# Mutating a minibinder against an SsgA family regulator

The target is an SsgA family sporulation and cell division regulator from Kitasatospora, possibly one domain of the full protein. The binder is a 64-residue minibinder. All structures here are computed rather than measured, as is every verdict on whether binding rises, falls or holds.

Target sequence: MEASKTTLKCLAVRVLSSPYPELVLAGRLAYDSALPYAVYLGVAEVYPFAGGEPPVCWTFGRDLLDRGRRAPAGAGDVRVAPGADGLVLIELRGSAGSAVLGVPGTQVGAFLDEAFALVPAGTETDHLDLDGCLAQLLV

Starting binder: SSDGTRRIRLYFKDKAGREIPYEFEVKPDGDVKLLSFFDEKNNSWVAVQGEDLEKALTERFKNQ

The target's site includes the loop and strand from A34 to Y40, a strand bearing T59 and F60, and a largely helical stretch from G122 to L138. The binder faces it with four strands, their loops and a helix. Each trial mutates the running best, initially the starting binder, and is compared with it.

## Trial 1: L10→M, F12→N, D14→F

This variant's predicted engagement with the target fades. All three mutations lie in binder strand 1. M10 keeps leucine's contacts with target C133 and L137, while F14 reaches target S4, S33 and H127 as well as A34. N12 hydrogen-bonds to the target's D129 backbone but loses L130. Placing an amide in a hydrophobic patch may be the cost, though it is not tested alone.

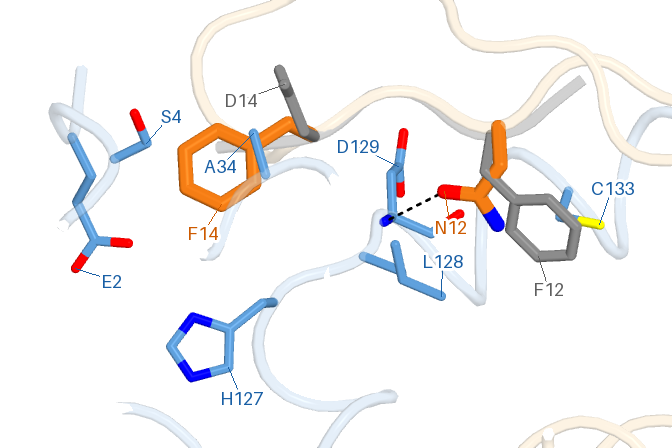
F12→N and D14→F near target A34, L128, D129 and C133, with old side chains gray, new ones orange and target residues blue. These views use one predicted model apiece and draw its polar contacts as dashes; the discussion ignores those that don't recur across predictions.

## Trial 2: F37→A

In the F37→A variant, predicted recognition of the target is better. The phenylalanine in binder strand 3 lies against target L35 and A38, whereas alanine only grazes L35. Elsewhere, binder Y22, Q49 and L57 gain contacts with target L128, D63 and L134, respectively, although Y11 and I20 each lose one. Removing the ring may let the surfaces settle together more comfortably. This variant becomes the running best.

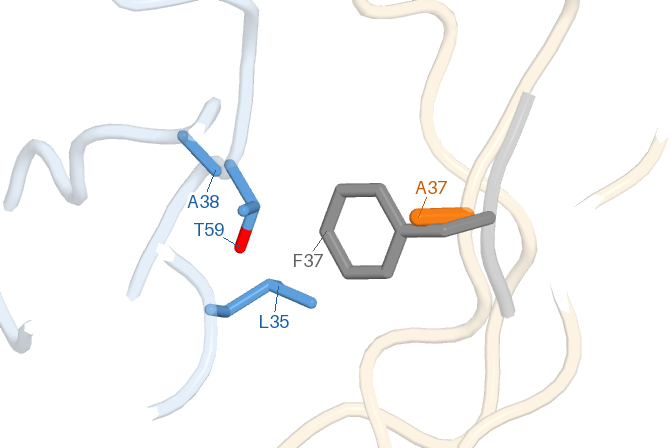
F37→A beside target L35, A38 and T59.

## Trial 3: Y11→I, A37→S, L57→M

These mutations produce much weaker predicted binding. I11, in binder strand 1, forms a backbone hydrogen bond with target L134, and S37 remains as marginal as alanine. In the binder helix, M57 gives up leucine's contact with L134. Binder L10 also trades target C133 and L137 for A135, suggesting that strand 1 has slipped. The running best stands.

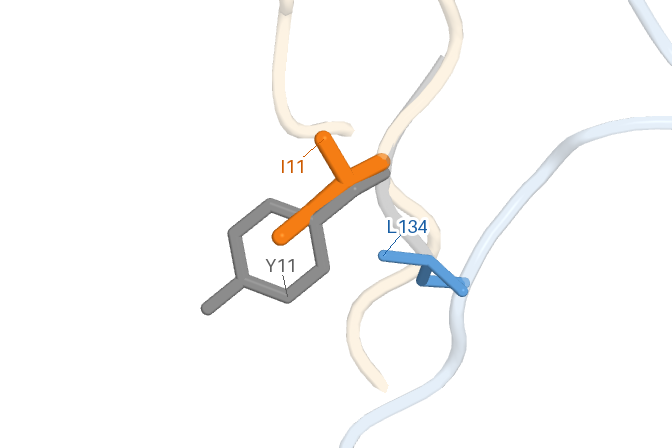
Y11→I beside target L134.

## Trial 4: D39→S, A47→L, D52→E

This variant shows a large loss of predicted affinity. S39, in binder strand 3, loses aspartate's hydrogen bond to target T59, and L47 in strand 4 stays peripheral. In the helix, D52 hydrogen-bonds to target Y37 and the backbone of E124 and T125. E52 loses these bonds yet remains near the like charge of E124. Its extra methylene probably misplaces the carboxylate.

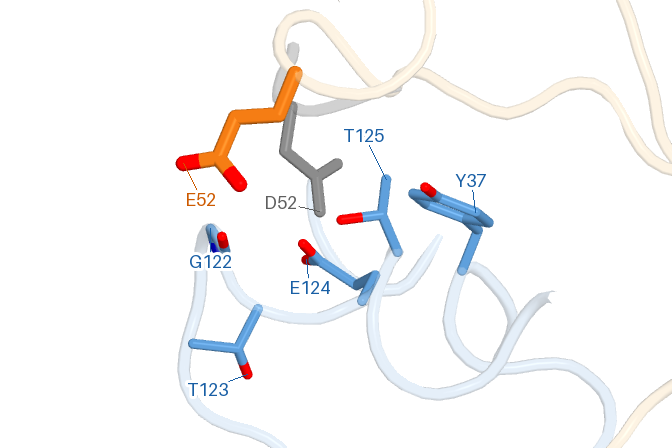
D52→E with target Y37 and G122 through T125.

## Trial 5: F12→L, G17→L, D39→T

For this variant, predicted binding is far lower. No reliable complex emerges, so its contacts cannot be read. In the running best, F12 touches target L128, L130 and C133, D39 bonds to T59, and G17 in strand 2 has no stable contact. Losing the glycine might strain the binder's fold, but the three effects cannot be separated.

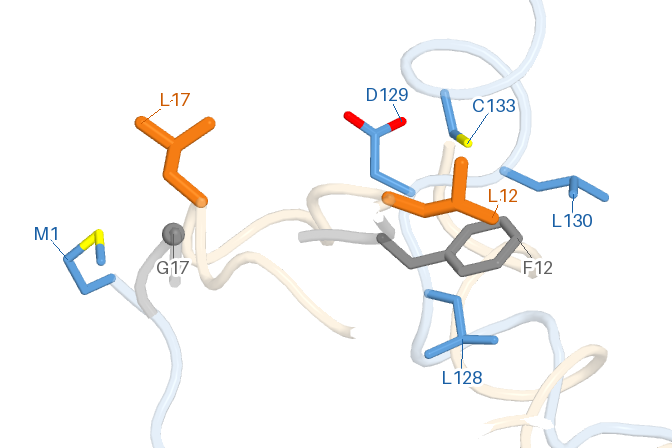
F12→L and G17→L near target M1, L128, L130 and C133, with the variant overlaid on the earlier design's pose.

## Trial 6: L53→D

The L53→D variant's engagement with the target is predicted to fall sharply. Leucine on the binder helix rests against target Y37, T125 and L128; with aspartate, the model cannot place the binder with confidence. Burying a charge among these largely nonpolar neighbors is the likely penalty.

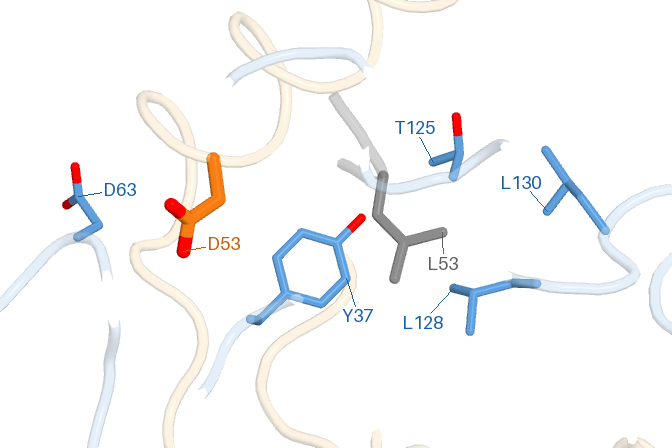
L53→D near target Y37, T125, L128 and L130, with the variant overlaid on the earlier design's pose.

## Trial 7: R60→Q

In the R60→Q variant, predicted recognition is essentially intact. This helix position loses its salt bridge with target D131 but still touches L134. The ion pair apparently adds little, perhaps because water competes for it. The running best keeps R60.

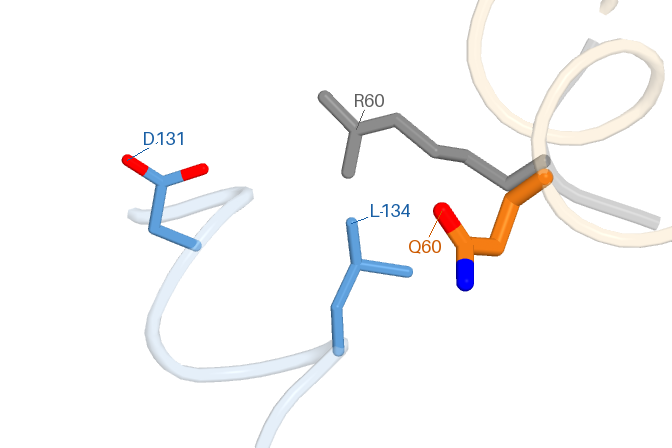
R60→Q beside target D131 and L134.

## Trial 8: K15→L, D52→E, A56→D

The result is much weaker predicted binding. In a binder loop, L15 still touches target E2 but cannot form lysine's salt bridge. E52 again forfeits the hydrogen bonds of D52. On the helix, D56 presses a carboxylate against target L130, which alanine only brushes. Any of these could contribute, and none is kept.

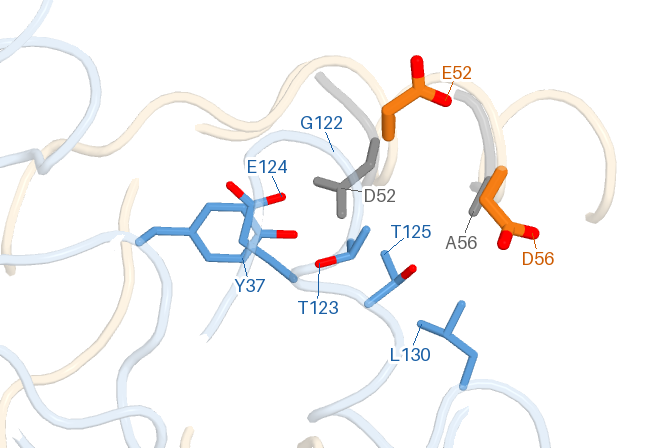
D52→E and A56→D near target Y37, E124, T125 and L130.

## Trial 9: K41→L, N42→K, L57→W

Predicted affinity drops steeply, and no dependable bound arrangement is found. The loop mutations replace K41, which pairs with target D32 and touches Y40, and N42, which hydrogen-bonds to T59. Tryptophan may also be too bulky where binder L57 meets target L134, but the cause is unresolved.

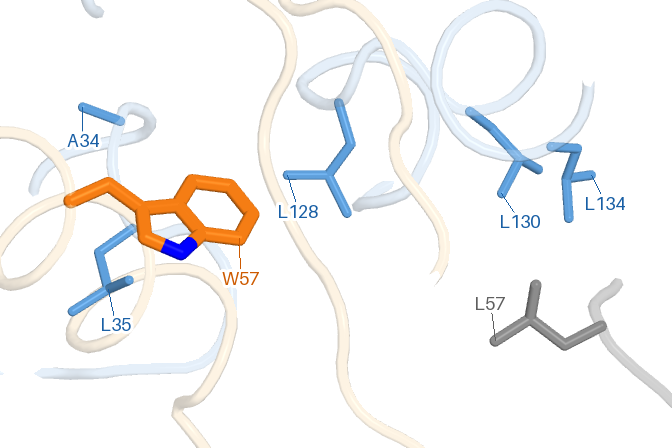
L57→W near target L35, L128, L130 and L134, with the variant overlaid on the earlier design's pose.

## Trial 10: F12→L, L53→I, A56→K

For this variant, predicted binding is higher. L12 keeps target L130 and C133 while releasing L128. I53 retains Y37 and T125 and exchanges L128 for L130. K56 reaches farther than alanine, lying along L130 and hydrogen-bonding to T125, and its charge may suit this acidic stretch of the target. Binder D52 gains another bond to T125, while L10 and F61 lose target L137.

The credit belongs to the set, which enters the running best. F12→L is therefore unlikely to explain trial 5 by itself.

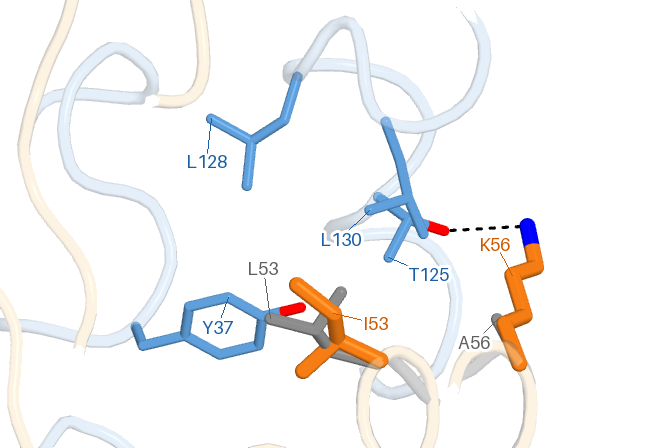
L53→I and A56→K with target Y37, T125, L128 and L130.

## Trial 11: L12→Q

The L12→Q variant's predicted engagement fades markedly. Glutamine keeps target C133 but shifts from L130 to L128. Regained contacts with target Q136 and L137 do not compensate. Tested alone, this mutation supports the inference that binder position 12 needs a hydrophobic side chain that reaches L130.

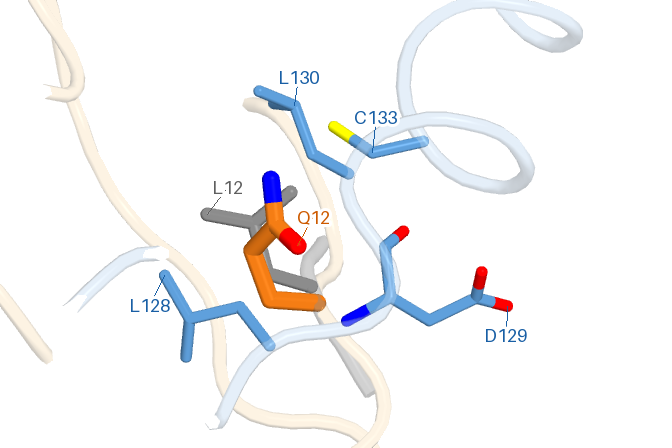
L12→Q among target L128, D129, L130 and C133.

## Trial 12: A16→N, D39→M, K41→M

In this variant, predicted recognition is far poorer. N16, in a binder loop, only skims the target's N-terminus and A34. M39 adds contact with target A38, and M41 adds C57 while keeping Y40. However, methionine cannot reproduce the hydrogen bond from D39 to target T59, which may outweigh the extra nonpolar contact.

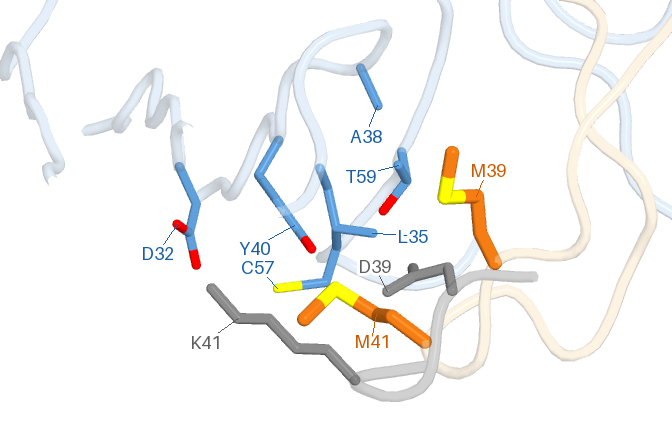
D39→M and K41→M near target A38, Y40, C57 and T59.

## Trial 13: L12→A, K15→Y, N42→L

These mutations yield weaker predicted binding. A12 touches target L128 but no longer L130 or C133. Y15 leaves target H127 for E2, A3 and S4. L42 lies against target C57 and W58, giving up asparagine's hydrogen bonds to T59 and the C57 backbone. The losses at positions 12 and 42 are both plausible causes.

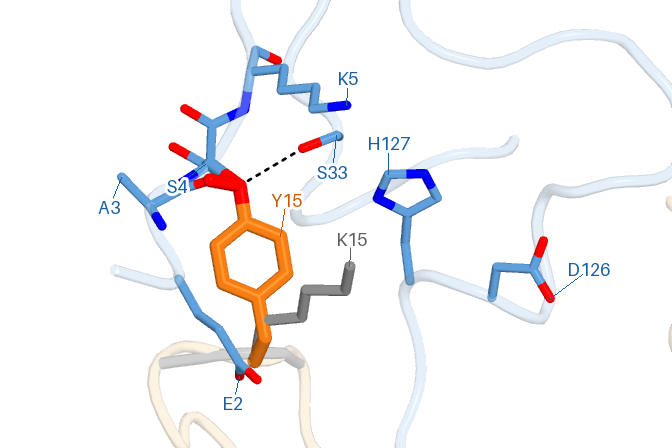
K15→Y near target E2, A3, S4 and H127.

## Trial 14: A16→V, A47→F, I53→M

This variant loses predicted affinity. V16 and F47 remain at the fringe, near target E2 and F60, respectively, despite their added bulk. M53 keeps target Y37 and T125 but loses L130. Flexible methionine may fill this space less well than a branched side chain.

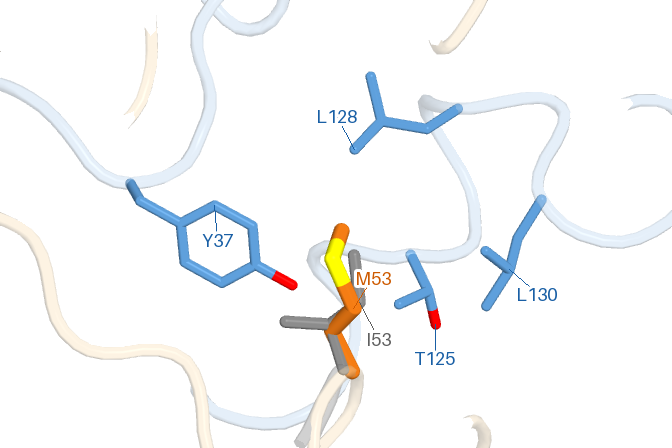
I53→M with target Y37, T125, L128 and L130.

## Trial 15: D14→W, Y22→F, V46→Q

For this variant, predicted binding is much lower. W14 spreads from target A34 onto P36, Y37, H127 and L128. F22, in binder strand 2, keeps Y37 but swaps L128 for L35, and Q46 in strand 4 keeps T59 but loses F60. Binder K56 also loses its bond to target T125. The large indole may displace its neighbors, though its effect is not isolated.

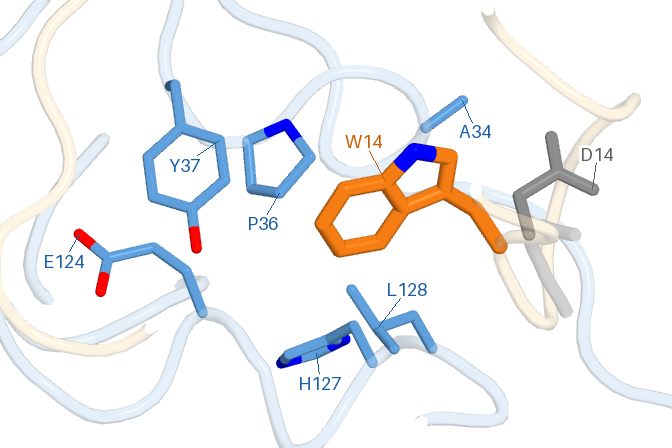
D14→W near target A34, P36, Y37, H127 and L128.

## Trial 16: Q49→M

The Q49→M variant's predicted engagement remains about steady. This binder loop residue still touches target D63 but loses its hydrogen bond to the L64 backbone, so that bond appears dispensable. The running best keeps Q49.

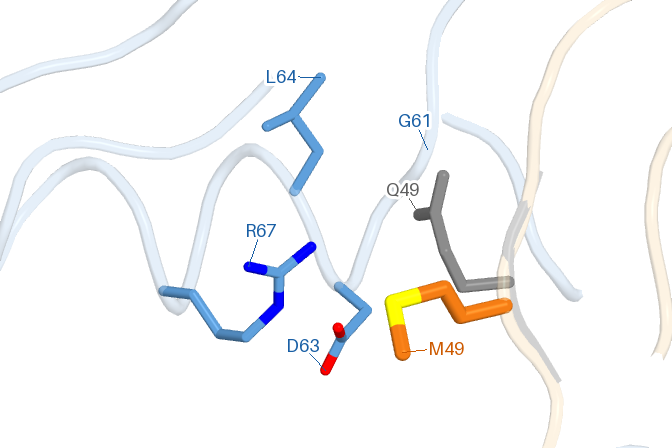
Q49→M near target G61, D63, L64 and R67.

## The final design

The overall best is the trial 10 variant, carrying F12→L, F37→A, L53→I and A56→K. It is predicted to bind far better than the starting design, with a confidently modelled interface.

Final binder: SSDGTRRIRLYLKDKAGREIPYEFEVKPDGDVKLLSAFDEKNNSWVAVQGEDIEKKLTERFKNQ

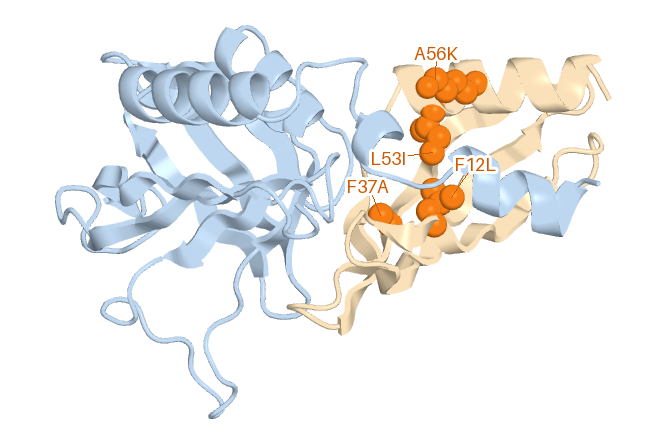
The final complex, with the target pale blue, the binder pale orange and side chains that differ from the start as orange spheres.

## What this target wants

The predictions favor a hydrophobic center against target Y37, L130 and C133, supplied by leucine at binder position 12 and a branched aliphatic residue at 53. Single mutations argue against glutamine at 12 and aspartate at 53, and favor alanine over phenylalanine at 37.

Around that center, the predictions favor short polar side chains on the binder: D52 for target Y37 and the E124–T125 backbone, and D39 and N42 for T59. They also favor binder K56 beside target T125 and L57 against L134. These preferences are less certain because they come from combined mutations.

Binder positions 49 and 60 tolerate the substitutions tried. Glutamate at 52 and added bulk at 14, 16 or 47 appear only in variants with weaker predicted binding and are best avoided on this evidence.